The starting design was a 122-residue nanobody (VHH) directed at a cystatin domain-containing protein from Cloeon dipterum. Residues are numbered sequentially along each chain, without an antibody numbering scheme.

Target sequence: MSRVVCGGAAPARDASDEVQNVCDQVKPRVEQILGASLTQYRALKYRPQTVAGINYFVKVDTGNGNFLHLRIYKNLKGEVELSGLQEGKTELEEIEYFERHLNFD

Starting nanobody: QVQLVESGGGSVQPGESLRLSCQASGRSISDSLMAWYRQAPGKQRELVARISSSGSTYYGDSAWGRFTISRDNTRNTVYLQMTSLNVEDTAVYYCNGVWVSESSPPPFLFYWGRGTQVTVSS

The nanobody's CDR3 lay across a largely hydrophobic patch. Its F108 packed against target helix residue I33, strand residues L82, S83 and G84, and loop residue L102, while its F110 rested on R29, Q32 and I33 of the helix. Binder V98, V100 and P106 met target L102, H101 and R100, respectively.

In CDR2, R50 hydrogen-bonded to the backbone of target L34 and formed a salt bridge with target E87, while S54 and S56 hydrogen-bonded to the target's terminal D105. Binder L33 and S52 touched target F104, and framework residues Y37 and L47 covered target G35. All structures and effects on binding described here were computed, and none has been tested experimentally.

The first mutant, S56->N + P105->K, greatly improved predicted binding over the starting design. Binder S56 had hydrogen-bonded to target D105, whereas asparagine only grazed F104 and D105. In CDR3, P105 had brushed target E81, and lysine found no stable partner. The new contacts arose elsewhere, with binder L33 reaching target I33 and binder V100 reaching target R100 and L102. Removing a rigid proline may have let CDR3 settle differently, but the mutated residues' own contacts did not explain the gain. Both mutations were carried forward.

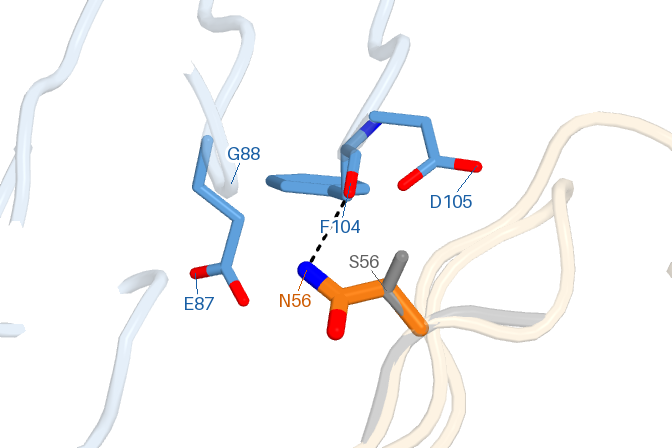
S56->N near target F104 and D105, with the old binder laid onto the new pose, the old side chain gray, the new one orange and target residues blue. Only one of the repeated predictions is pictured each time, with dashes for its possible hydrogen bonds; the text counts only contacts that most of the models share.

S54->F + S101->D was computed to be unfavorable relative to that new best design. Phenylalanine packed on target F104 and D105, which the CDR2 serine had hardly reached. In CDR3, however, D101 lost the backbone hydrogen bond that serine had made to target R100. The binder's V100 also left target R100, and its P107 left target E81, suggesting a loop shift that the added packing could not offset.

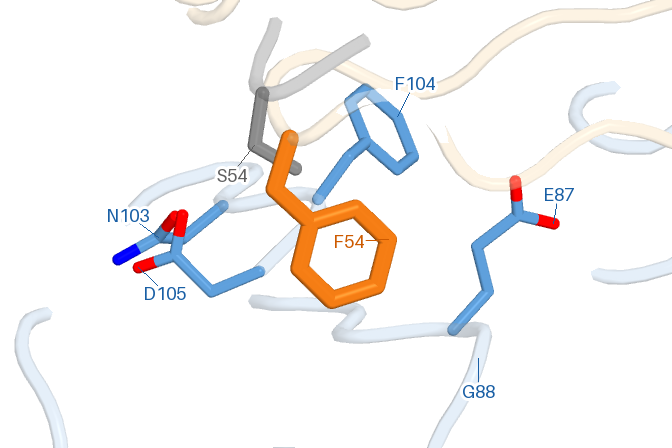
S54->F beside target N103, F104 and D105.

With S52->L + S101->Y, predicted binding fell sharply, and no reliable pose emerged. Binder S52 had sat against target F104, and S101 had supplied the backbone bond to target R100. Both replacements were much bulkier, so crowding was plausible at either site.

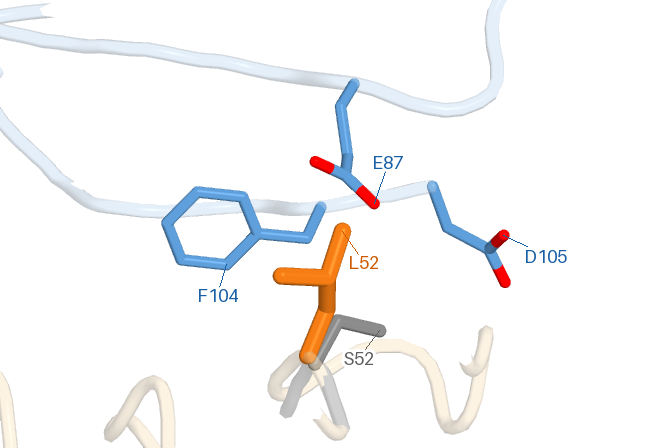
S52->L near target E87, F104 and D105, with the mutant laid onto the earlier design's pose.

L33->V + S52->L was computed to be strongly unfavorable, again leaving the placement uncertain. Shortening L33 in CDR1 could have withdrawn it from target I33. The recurrence of S52->L hinted that the space beside target F104 suited a small residue, although that mutation was never tried alone.

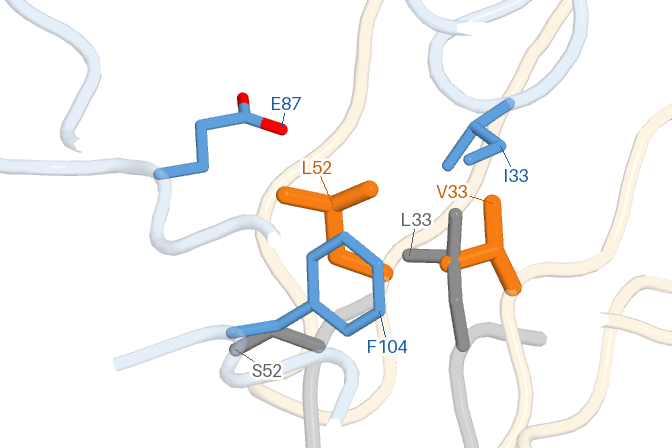
L33->V + S52->L with target I33, E87 and F104.

R50->K + P107->I greatly reduced predicted binding, and the complex could not be modeled with confidence. Binder R50 had packed on target L34, bonded to its backbone and paired with E87. Lysine keeps the charge but lacks the broad guanidinium group that can serve several partners at once. Replacing P107, which lay on target E81, also removed a backbone constraint next to the binder's F108.

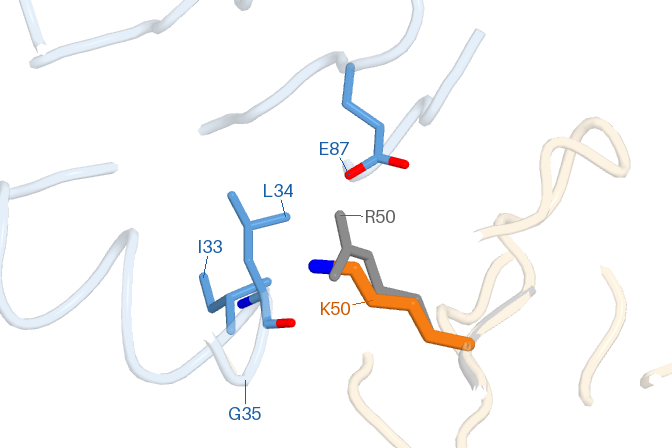
R50->K near target L34, G35 and E87, with the mutant laid onto the earlier design's pose.

For V98->Y + F108->M, the computed effect was strongly unfavorable, with no dependable binding geometry. Binder V98 had touched target L102, and F108 had spanned target R29, I33, L82, S83 and L102. Tyrosine may have overfilled the first site, while flexible methionine may have substituted poorly for a flat, rigid ring in the second.

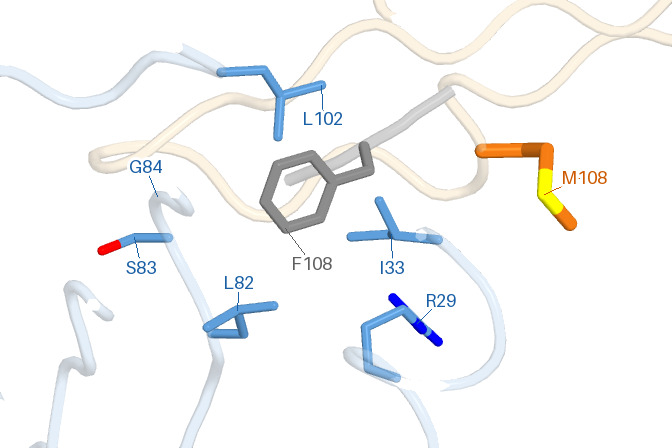
F108->M among target R29, I33, L82, S83 and L102, with the mutant superposed on the earlier design's pose.

D31->M + F108->I reduced predicted binding. In CDR1, D31 had only skimmed target L102, and methionine made no lasting contact. Binder I108 still packed on target I33, L82 and S83 but no longer reached R29 or L102. New contacts from binder R50 to target F104 and binder P107 to target S83 evidently did not compensate. A smaller hydrophobe thus seemed able to occupy the patch without covering it fully.

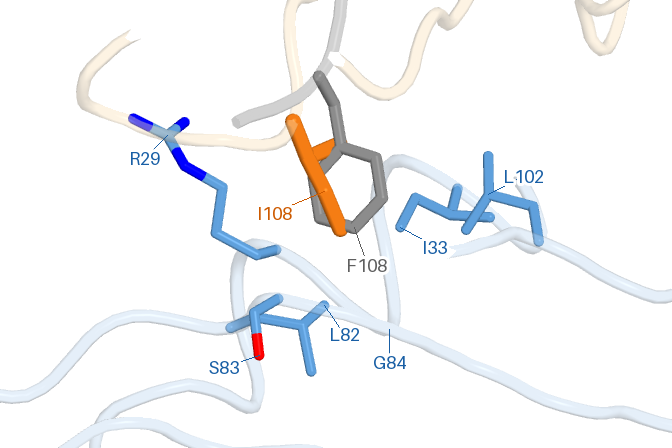
F108->I among target R29, I33, L82, S83 and L102.

Predicted binding dropped steeply with S54->Q + F108->S, which yielded no trustworthy pose. Binder S54 had been only marginally in touch with target N103, F104 and D105. The likelier cause was therefore the loss of F108, since a small polar serine could cover little of the hydrophobic surface around target I33 and L82.

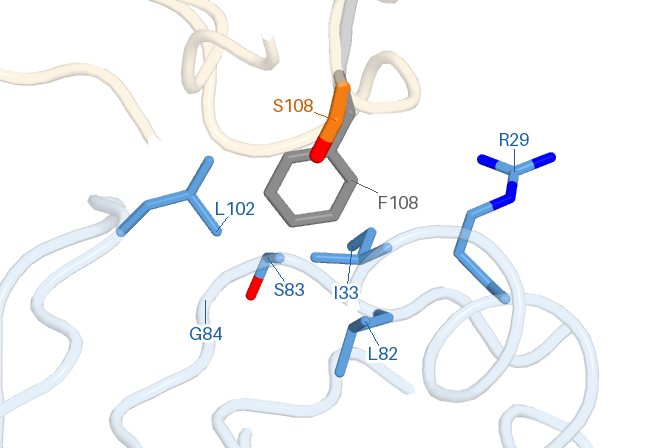
F108->S facing target I33, L82 and L102, with the mutant laid onto the earlier design's pose.

R50->K + V98->L was computed to be highly unfavorable, and its orientation on the target was unresolved. Lysine again put the arginine's bonds to target L34 and E87 at risk. Leucine kept binder position 98 hydrophobic but moved the branch point outward, which may have fitted poorly against target L102. Either conservative-looking change could have been responsible.

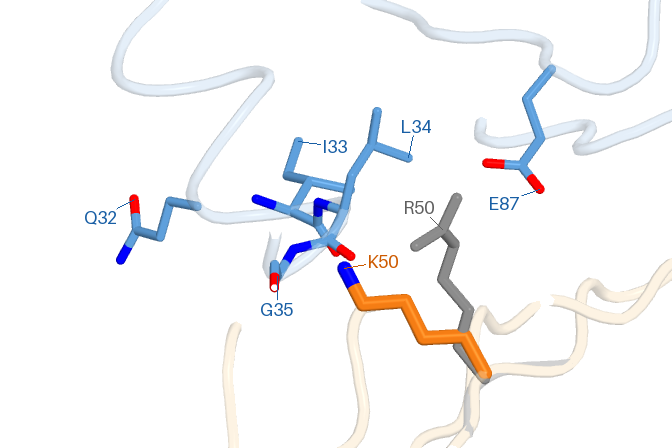
R50->K near target I33, L34 and E87, with the mutant superposed on the earlier design's pose.

S54->K + V98->I improved predicted binding. Binder K54 packed on target D105, bringing a positive charge near the acidic chain end, although no salt bridge appeared. Binder I98 kept valine's contact with target L102 and added I33, plausibly because isoleucine extends valine while retaining its branching near the backbone. The binder's R50 gained target F104 and its N56 gained D105, while its L33 lost target I33 and its V100 lost R100 and L102. The credit could not be divided, and both mutations joined the best design so far.

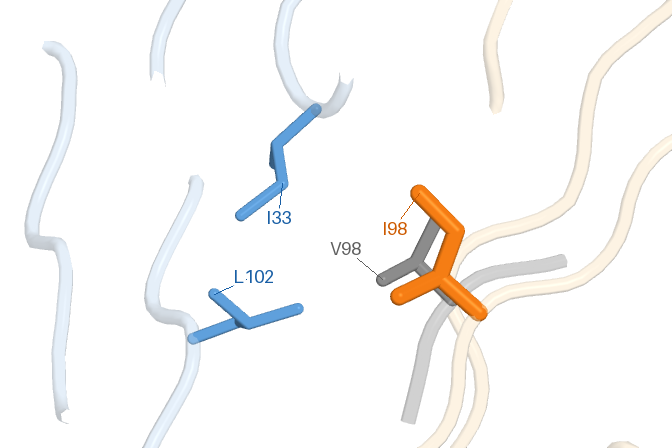
V98->I beside target I33 and L102.

S103->D + P106->N, made on that updated design, was computed to be very unfavorable. Binder S103 had made a backbone hydrogen bond to target R100, which aspartate scarcely touched despite its complementary charge. Neither proline nor asparagine at binder position 106 held a steady contact, so any effect there probably came through CDR3 shape. Binder V100 regained target L102, while binder R50 lost target F104.

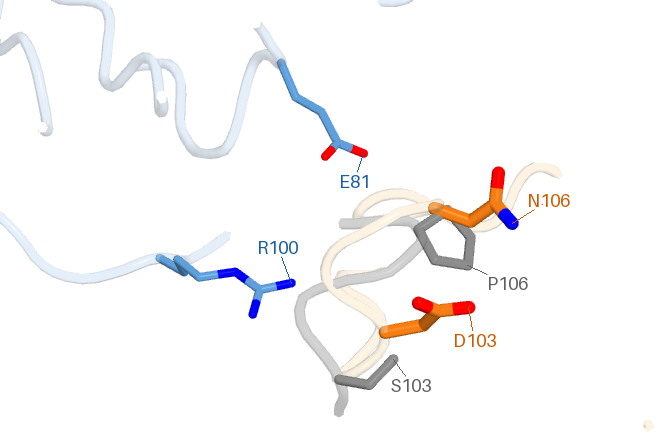
S103->D + P106->N near target E81 and R100.

S101->E + S104->P was computed to be favorable. Binder E101 preserved the backbone bond to target R100. Binder S104 had lightly touched target E81 and R100, and proline had no steady contact. Around them, binder V100 packed on target R100 and L102, and binder K105 gained a backbone bond to R100. Proline may have stiffened CDR3 in a suitable shape. Glutamate may have complemented the arginine, but charge alone seemed insufficient, given the earlier aspartate mutant at this position. Both mutations were kept in the best design so far.

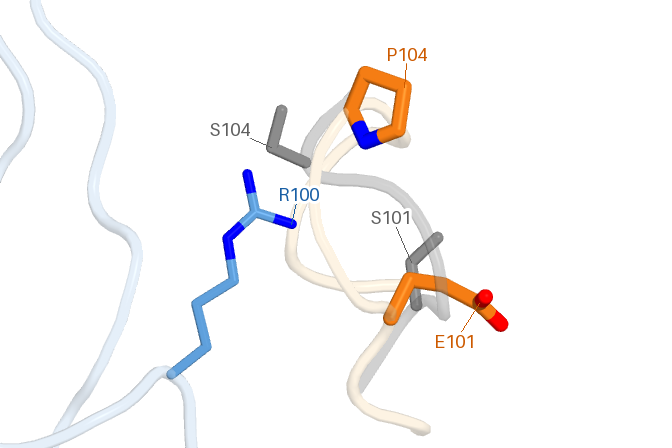
S101->E + S104->P beside target R100.

Against this design, K54->Y + F110->E greatly reduced predicted binding and gave no convincing pose. Tyrosine removed the binder's positive charge beside target D105. Glutamate replaced the ring that had rested on target R29, Q32 and I33. Although it might in principle have paired with R29, it offered little nonpolar surface to the helix.

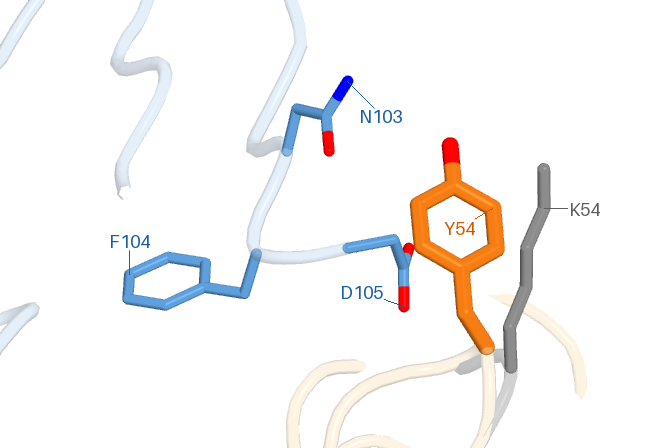
K54->Y near target N103, F104 and D105, with the mutant laid onto the earlier design's pose.

The computed effect of R50->Y + N56->I was strongly unfavorable, and the nanobody could not be placed reliably. Binder R50 had bonded to the backbone of target L34 and packed on F104, a combination tyrosine probably could not reproduce. Binder N56 had been only loosely in touch with target F104 and D105, though isoleucine would have put a nonpolar group near that acidic end.

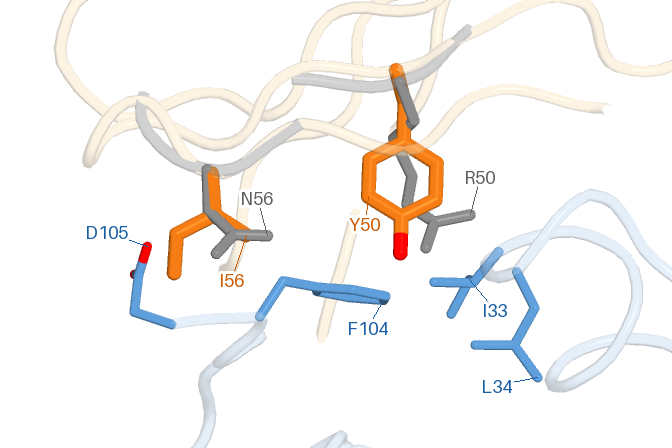
R50->Y + N56->I near target L34, F104 and D105, with the mutant laid onto the earlier design's pose.

V100->L + F110->N lowered predicted binding sharply, leaving no well-defined complex. Binder V100 had fitted against target R100, H101 and L102, where a longer side chain might not sit. Asparagine, like glutamate before it, took away the aromatic cover that binder F110 had given the target helix.

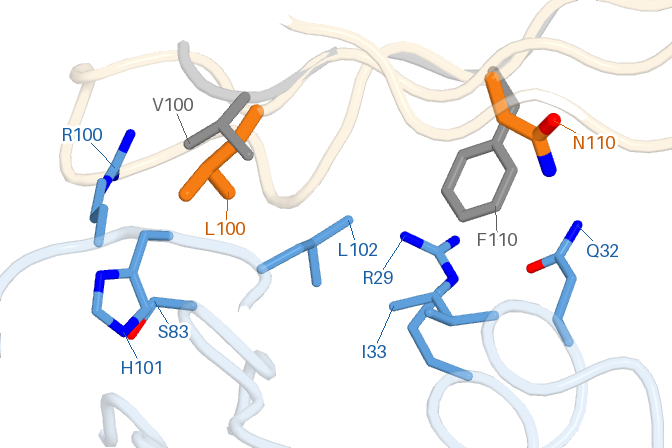
V100->L + F110->N near target R29, Q32, I33 and R100 to L102, with the mutant superposed on the earlier design's pose.

V100->L + E102->Q was computed to be strongly unfavorable. Binder L100 retained target H101 but lost R100 and L102, suggesting that leucine fitted this loop less well than valine. Binder E102 had just brushed target R100, and neutral glutamine made no stable contact. The binder's S52 also lost a hydrogen bond to target D105, and its P107 left target R100. Binder R50 recovered its packing on target L34 and its salt bridge with E87, without rescuing the mutant.

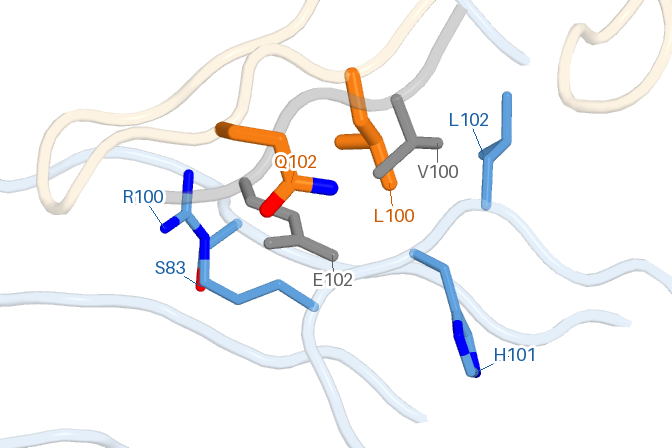
V100->L + E102->Q beside target R100, H101 and L102.

The best design overall carried S54->K + S56->N + V98->I + S101->E + S104->P + P105->K. Its predicted binding was greatly improved over the start, and its interface was modeled with confidence.

Final nanobody: QVQLVESGGGSVQPGESLRLSCQASGRSISDSLMAWYRQAPGKQRELVARISSKGNTYYGDSAWGRFTISRDNTRNTVYLQMTSLNVEDTAVYYCNGIWVEESPKPPFLFYWGRGTQVTVSS

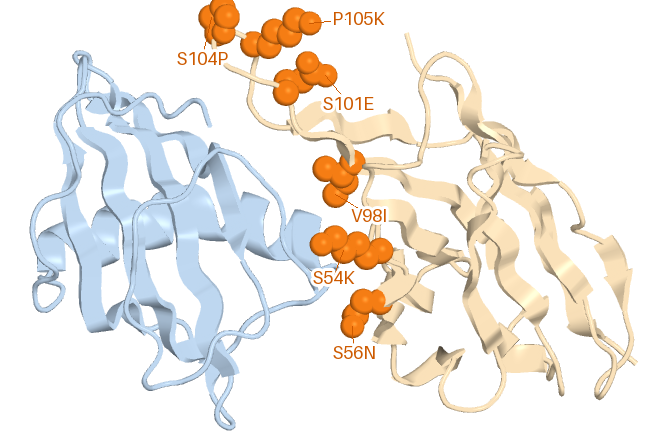
The whole final complex, with the target pale blue, the binder pale orange and side chains that differ from the start as orange spheres.

The predictions favored a binder that covered the target's I33, L82 and L102 with closely fitting hydrophobic side chains. That meant phenylalanine at binder position 108, another at 110 against the helix, and the beta-branched I98 and V100 alongside. Target R100 was best engaged by CDR3 backbone hydrogen bonds, made by binder E101 and K105 in a loop containing P104, P106 and P107. In CDR2, the models preferred R50 at the backbone of target L34, with a small polar S52 and a positive K54 by target D105. Binder L33 against target L102 and F104, and framework Y37 and L47 over target G35, completed the interface.

The predictions argued against smaller or polar replacements for either phenylalanine, leucine at binder positions 52, 98 or 100, tyrosine at 98, replacing R50, and changes that loosened CDR3 from target R100. Because every mutant carried a pair of mutations, these preferences remain inferences, firmest where the same pattern recurred.